Tuning a minibinder against an archaeal Thil AANH domain

The starting design is a 92-residue helical minibinder that lays its second and third helices across the target, a Thil AANH domain-containing protein from a Candidatus Lokiarchaeota archaeon. All structures and binding outcomes here come from computation, and none has been measured.

Target sequence: MTWIKFISLFSGGFDSPLAAALMIRRKFVPIFLTFLTSDDKMDSMRNKVITIIKRLKVLTNYPFKVYIIDYDDILNILVNNCERKLTCILCKRLMLRIARNIGSKENTNIIVTGDILGEQASQTLDNLYSYDEMAKDFIILRPLIGYDKNEVIGIIRELDLYEIISQSSAACTFNPQYPETHAKLKEVIASENQIDINKLVENAIKKAEIINL

Starting design: GRRARRFRQALAKAIEKLLREEAEEEGVEEEELEEALRQLSRLIKKLEKEVKRAERRGDEESVEELEEKIKRILTGFLEDFFELFEASRLSR

Backbone model:
Amino acid sequence: MTWIKFISLFSGGFDSPLAAALMIRRKFVPIFLTFLTSDDKMDSMRNKVITIIKRLKVLTNYPFKVYIIDYDDILNILVNNCERKLTCILCKRLMLRIARNIGSKENTNIIVTGDILGEQASQTLDNLYSYDEMAKDFIILRPLIGYDKNEVIGIIRELDLYEIISQSSAACTFNPQYPETHAKLKEVIASENQIDINKLVENAIKKAEIINL
Amino acid sequence: GRRARRFRQALAKAIEKLLREEAEEEGVEEEELEEALRQLSRLIKKLEKEVKRAERRGDEESVEELEEKIKRILTGFLEDFFELFEASRLSR
């Protein structure tokens, strides 16, 4: 039996742990990819994410590989060189590029997100399309795309994850004050041309912390 | 407008029909198919909300872009469902 791997874009929120859990229940093997930013509580989000991943171990006997990437340099470059309203979109697109490159190293072209249409600014129709546009040689799977919020929370409670996910942690620093919810693809691409995307991806992966759980 | 709405309704019906037909061909269990249909129904409702927001902005160029984006989301849902089903069957 051959196990199919996937890159899990993984955070300490409700959506991505559920997306990963649904894939693990279907016998897919996760490679977790988590992006952290610095703040006064630098280890709180890291510890929260690791705790959630360890609790997902009850669903499988397979070891978990975790990539942890310090996203501070990338975020600073985006906010200093690109329009602030596009920060959330540009961050997500760059995370997907990083995920694709890690997937190549791990022999998978499958990236799983916890995206639910319309739940967050980065998850509008226009913004999701901007992510799909770049997926020419990899697959973005969205197992939660049609879920509602109460359904997600209910399943998270059944998985005994609600308490750890509900704990306060560092605020997400990717969200601008006035995020773009109606991204035009031309604006997104033009903004990316202001920065050296390939160098940012290479540097982030080079500095990644890899944990085996 | 009215023409865009009729396009979306026709597309949604086509995607539902394809989901049912392919599920029968692939041997998807009835319970799994009904869950997928519930998810599709919710997705269609969310897409209608996104379209109404776009129409209130009055962006004429976005009508054609919206249709393509809706098509991508709905066909993606179908592709994702069967990709996950096939992989699950092979791992059994």

On the binder's second helix, Leu43 and Leu47 rest against the target's Leu117, while Arg42, Lys46 and Arg57 reach acidic side chains nearby. The third helix runs from the target's Leu125 and Tyr129, past the strand holding Leu141, to Met23 and Phe28. Every replacement below is made in the binder, and each variant is compared with its parent, the best design up to that point.

Versus the parent, the Arg92→Gly variant is predicted to be an equally good binder. Arginine at the very end of the chain only grazes the target's Met1, and glycine makes no lasting contact. A side chain so loosely engaged seems to have little to lose, and the starting design remains the parent.

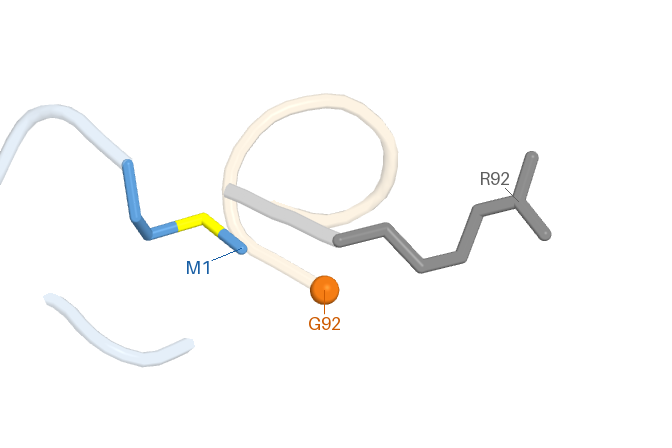
Arg92→Gly beside the target's Met1, with the old side chain in gray, the new one in orange and target residues in blue. Dashes in these pictures mark polar contacts in a single prediction; a bond that most other predictions lack is treated as absent in the text.

Under Gln39→Tyr + Arg42→His, predicted binding is far worse. In the parent, Gln39 lies against the target's Tyr147 and hydrogen-bonds to its backbone, and Arg42 forms salt bridges with Asp148 and Glu151. The variant cannot be placed reliably on the target. Histidine is shorter than arginine and mostly uncharged, and tyrosine may be too bulky for glutamine's spot, so either replacement could be responsible.

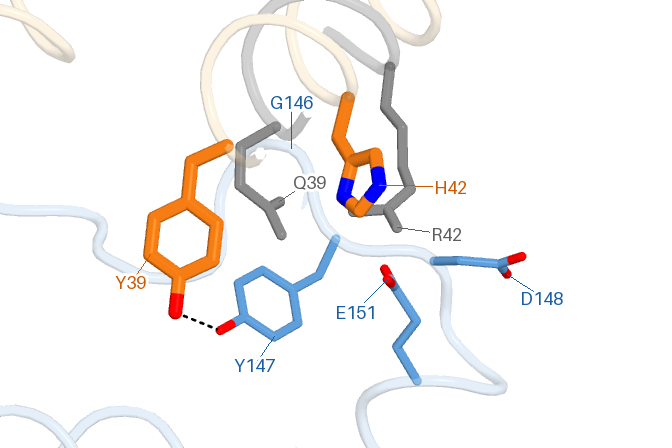
Gln39→Tyr + Arg42→His, with the target's Gly146, Tyr147, Asp148 and Glu151.

The Ile73→Ser variant is expected to associate with the target much less readily than the parent. Ile73, on the third helix, sits against the target's Leu128, and with serine there the model finds no convincing arrangement of the complex. A small polar side chain probably leaves a gap where this greasy surface needs covering.

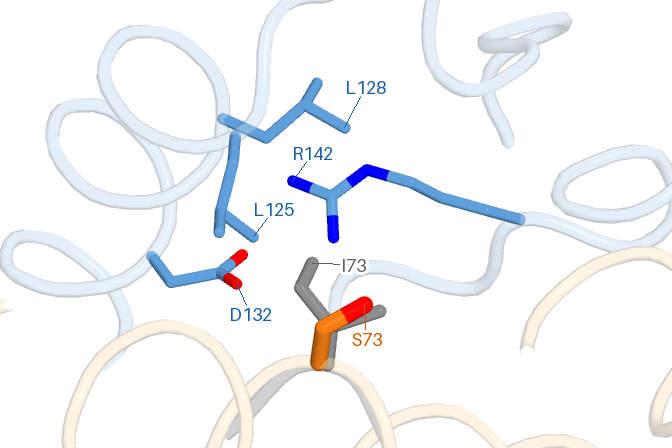
Ile73→Ser among the target's Leu125, Leu128, Asp132 and Arg142.

Against the parent, Glu60→Asp + Ile73→Met wins on predicted binding. Methionine keeps the contact with the target's Leu128 and extends to Leu125 and Ile145, and the binder's Phe77 now meets Ile145 too. In the loop between the helices, Asp60 forms a salt bridge with the target's Lys184, where glutamate had no stable partner. A longer, flexible hydrophobic chain and a new charge pair are both plausible gains, and their shares cannot be separated. This variant becomes the parent.

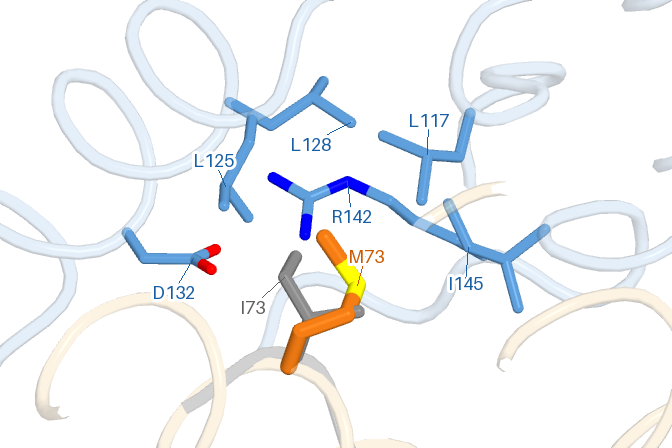
Ile73→Met, with the target's Leu117, Leu125, Leu128, Arg142 and Ile145.

Assuming the binder acquires Phe81→Tyr, the modelled complex will be much more stable. Phe81, on the third helix, has no regular contact with the target, and tyrosine only brushes Arg26. More happens elsewhere: the binder's Glu32 gains a salt bridge with that arginine, Arg42 settles against the target's Glu151, and Lys46 against Gly146. The added hydroxyl may help indirectly by shifting how the helices sit, since its own contact hardly explains so large an effect. Tyr81 is carried forward.

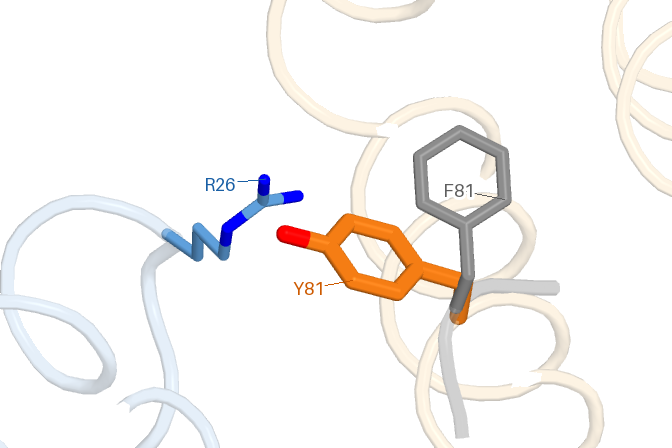
Phe81→Tyr near the target's Arg26.

The expected effect of Arg57→Met + Glu68→Asp is that binding gets much weaker. Arg57 pairs with the target's Asp126 and both stacks against and hydrogen-bonds to His182, and methionine keeps none of this. Asp68 hydrogen-bonds to the target's Tyr129, where glutamate simply rested against it. The binder's Arg53 picks up a hydrogen bond to His182, apparently without making up the difference. Losing Arg57 is the more obvious suspect, though it is not tested alone.

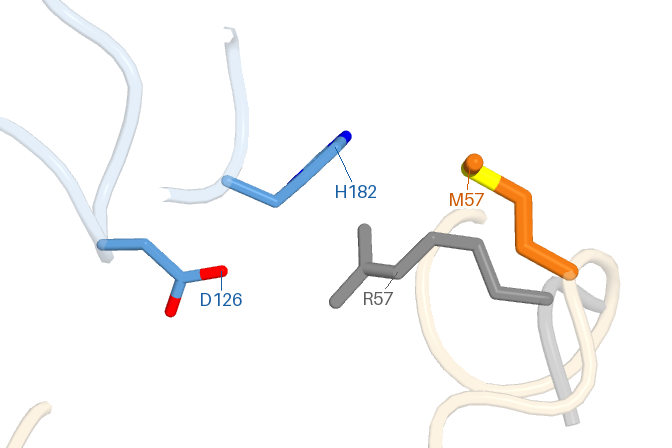
Arg57→Met, with the target's Asp126 and His182.

Compared with the parent, the Asp80→Trp variant is predicted to bind about as well. Aspartate touches the target's Leu141 and hydrogen-bonds to the backbone of Arg142. Tryptophan gives up that bond and spreads over Met23, Leu141 and Pro143. Meanwhile the binder's Leu84 comes away from Met23 and Phe28, and Ser91 from Lys27, so the large ring seems to gain about as much as it displaces. The parent keeps Asp80.

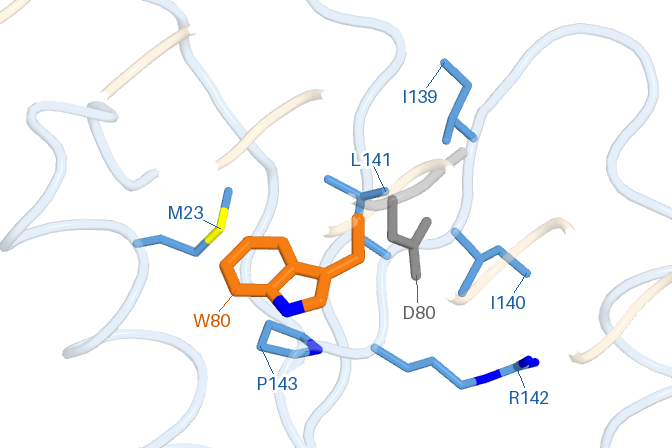
Asp80→Trp, with the target's Met23 and the stretch from Ile139 to Pro143.

With Glu50→Gln + Glu83→His, predicted binding is essentially unaffected. Like glutamate, Gln50 lies on the target's Leu117 and hydrogen-bonds to the backbone of Leu125. It packs less against Leu125 but adds a bond to the backbone of Gly118, work that needs no charge. His83 rests on the target's Ile139, in a hydrophobic patch that glutamate only skims. These small exchanges may simply balance, and neither replacement is kept.

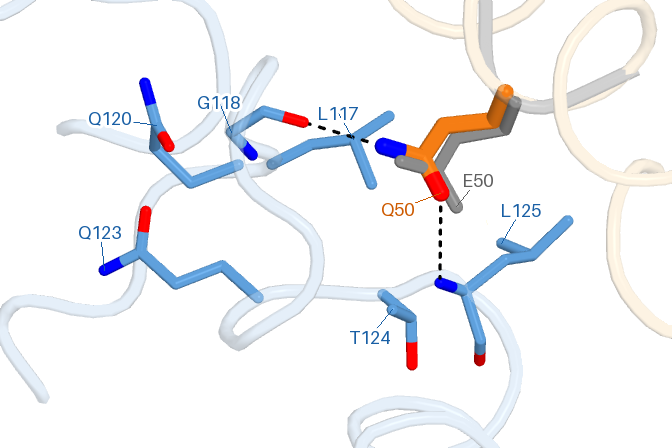
Glu50→Gln, with the target's Leu117, Gly118, Thr124 and Leu125.

The Glu35→Asn variant is predicted to bind far less readily than the parent. Glu35, on the second helix, sits close to the target's Glu151, so removing its charge might look like a relief. Asparagine makes only glancing contact with Arg26 and Tyr147, however. Farther along, the binder's Lys46 leaves Gly146 and Arg57 loses its salt bridge to Asp126. The whole helix may have shifted, but the local contacts do not explain the drop.

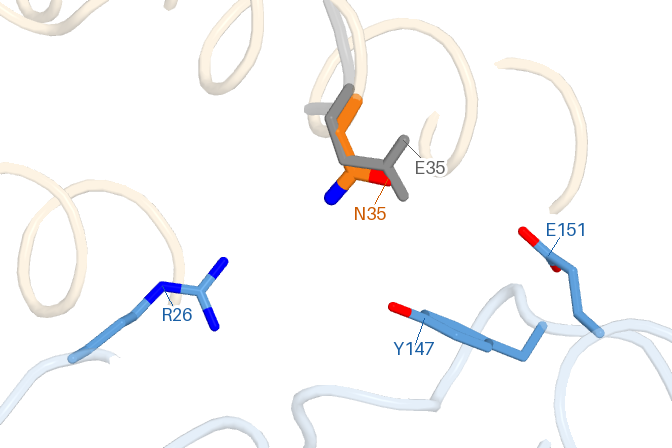
Glu35→Asn, with the target's Arg26, Tyr147 and Glu151.

Against the parent, Lys69→Glu loses on computed binding by a wide margin. This third-helix lysine lays its hydrocarbon stem on the target's Leu125 and Tyr129 and pairs its charged tip with Asp126. The variant yields no trustworthy bound structure. Glutamate is shorter and would put a negative charge beside Asp126, plausibly turning attraction into repulsion.

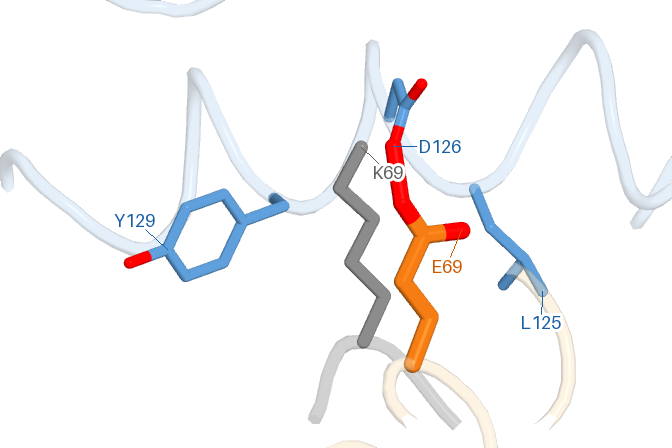
Lys69→Glu, with the target's Leu125, Asp126 and Tyr129.

If the binder takes on Leu84→Trp, the complex is expected to be less stable. Leucine fits against the target's Met23, Arg26 and Phe28, and tryptophan touches all of these plus Pro143. On the second helix, though, Gln39 loses its hydrogen bond to the target's Tyr147 backbone and Arg42 its packing against Glu151. The extra bulk may nudge the binder out of position, so Leu84 stays.

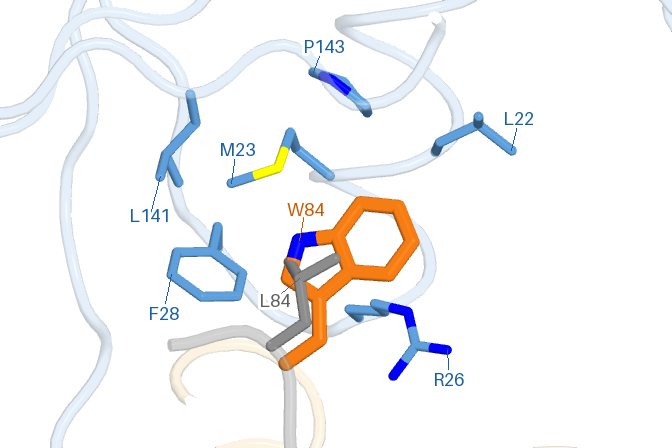
Leu84→Trp, with the target's Met23, Arg26, Phe28 and Pro143.

The predicted effect of Ile70→Arg + Arg72→Lys is that binding gets weaker. Position 70 barely reaches the target's Leu125 with either side chain. Arg72 lies against Tyr129 and Asp132, while lysine keeps only Tyr129. The binder's Glu35 and Gln39 gain hydrogen bonds around the target's Gly146 and Tyr147, but Glu50 loses contacts with Leu117 and Leu125, and Arg57 its salt bridge to Asp126. The second helix appears to rock, and either replacement could be the cause.

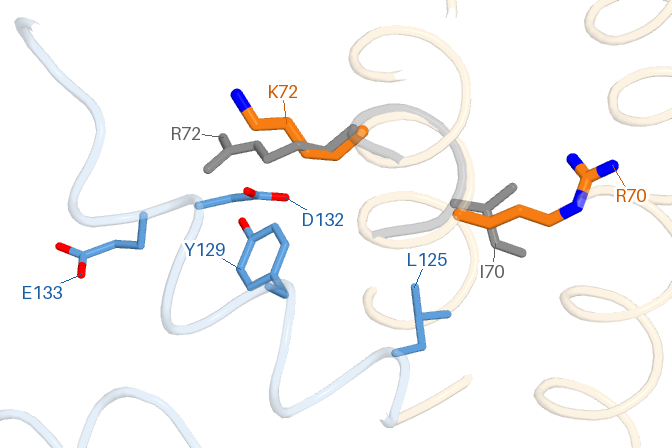
Ile70→Arg + Arg72→Lys, with the target's Leu125, Tyr129, Asp132 and Glu133.

Versus the parent, the Glu32→Gln variant is expected to be a much weaker binder. Glu32, on the second helix, lies against the target's Arg26 and forms the salt bridge that appeared along with Tyr81. Glutamine has nearly the same shape but no charge, and it holds no steady contact. That points to the charge pairing as what matters here.

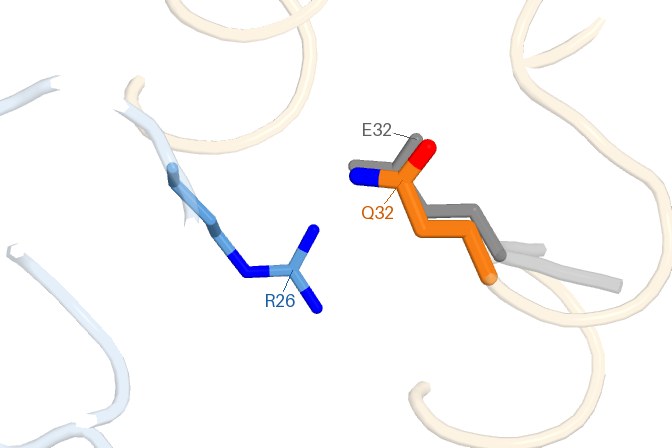
Glu32→Gln beside the target's Arg26.

Under Lys69→Ile, computed binding is far worse. Isoleucine could in principle offer a greasy surface to the target's Leu125 and Tyr129, but it is short, branched and unable to pair with Asp126. As with glutamate, no dependable bound pose emerges. Repulsion therefore cannot be the whole story at this position, which seems to need lysine's reach, its positive charge or both.

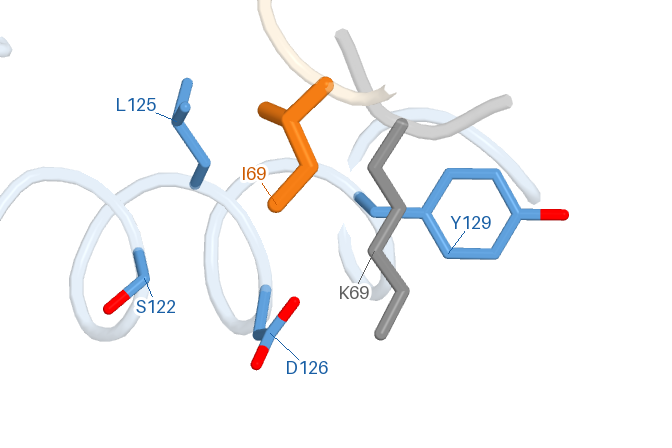
Lys69→Ile, with the target's Ser122, Leu125, Asp126 and Tyr129.

The Glu83→Leu variant is expected to associate with the target more readily than the parent. Glutamate hovers at the edge of the target's Phe28, Ile110, Ile139 and Leu141, whereas leucine settles onto Ile110 and Ile139. Matching these strand residues with a nonpolar side chain apparently outweighs the loss of Gln39's hydrogen bond to Tyr147 and Arg42's packing on Glu151. Histidine, tried here alongside Gln50, reached only Ile139. Leu83 joins the parent.

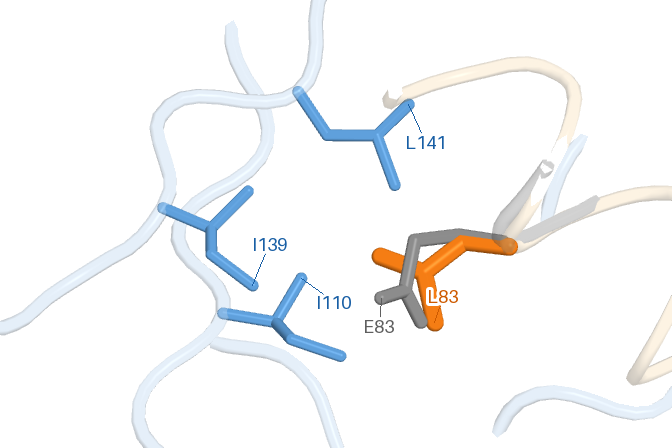
Glu83→Leu, with the target's Ile110, Ile139 and Leu141.

Against this new parent, Leu84→Ala loses on predicted binding. Alanine still touches the target's Arg26 but cannot reach Met23 or Phe28. Arg26 trades its salt bridge with the binder's Glu32 for one with Asp80, and Phe77 comes off the target's Ile145. With tryptophan and alanine both predicted to do worse, the site seems to prefer a side chain of about leucine's size.

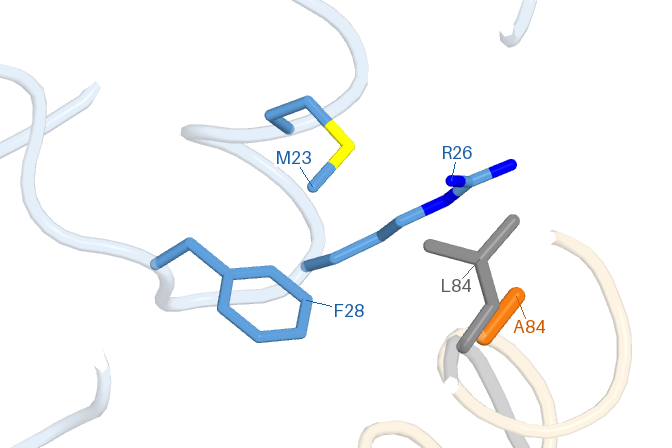
Leu84→Ala, with the target's Met23, Arg26 and Phe28.

Should the binder acquire Asp80→Leu + Ser91→Asn, the modelled complex will be about as stable as before. Leu80 exchanges the hydrogen bond to the target's Arg142 backbone for contact with Pro143, while staying on Leu141. Asn91 remains against Lys27 and adds hydrogen bonds to Thr2 and the backbone of Arg26, but the binder's Phe77 leaves Ile145. The new contacts bring no predicted net gain, and the parent is unchanged.

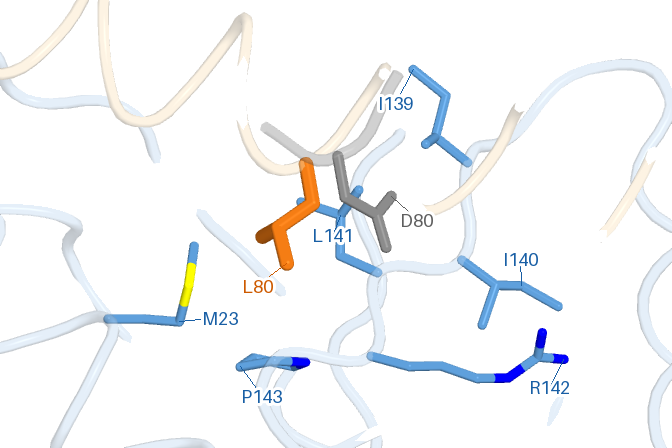
Asp80→Leu, with the target's Met23, Leu141, Arg142 and Pro143.

The best design overall carries Glu60→Asp + Ile73→Met + Phe81→Tyr + Glu83→Leu. Its interface is modelled with confidence, and it is predicted to bind far better than the starting design.

Final design: GRRARRFRQALAKAIEKLLREEAEEEGVEEEELEEALRQLSRLIKKLEKEVKRAERRGDDESVEELEEKIKRMLTGFLEDYFLLFEASRLSR

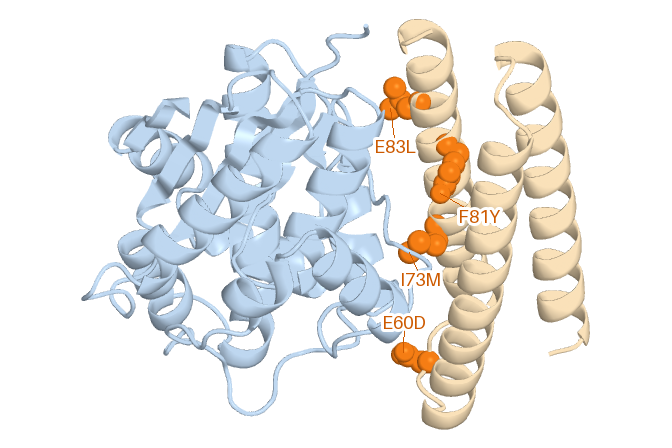
The final complex, with the target in pale blue, the binder in pale orange and the side chains that differ from the start as orange spheres.

The predictions favor a binder that covers this target's hydrophobic patches with medium-sized nonpolar side chains: methionine at 73 for the target's Leu125, Leu128 and Ile145, leucine at 83 for Ile110 and Ile139, and leucine at 84 for Met23 and Phe28. The binder's Leu43 and Leu47 cover Leu117 in the final model, though neither was varied. Tyrosine is preferred to phenylalanine at 81, probably for indirect reasons.

Around that core, the predictions favor matched charges, most clearly the binder's Glu32 facing Arg26 and its Lys69 facing Asp126. The binder's Arg42, Arg57 and Asp60 also pair with opposite charges, but were changed only alongside other residues. Positions 80 and 92 look tolerant, as do 50 and 91 on the evidence of paired replacements. The changes to avoid, by these predictions, are a small polar residue at 73, a much larger or smaller one at 84, loss of the charge at 32 or 69, and asparagine in place of Glu35, however awkward that glutamate looks beside the target's Glu151.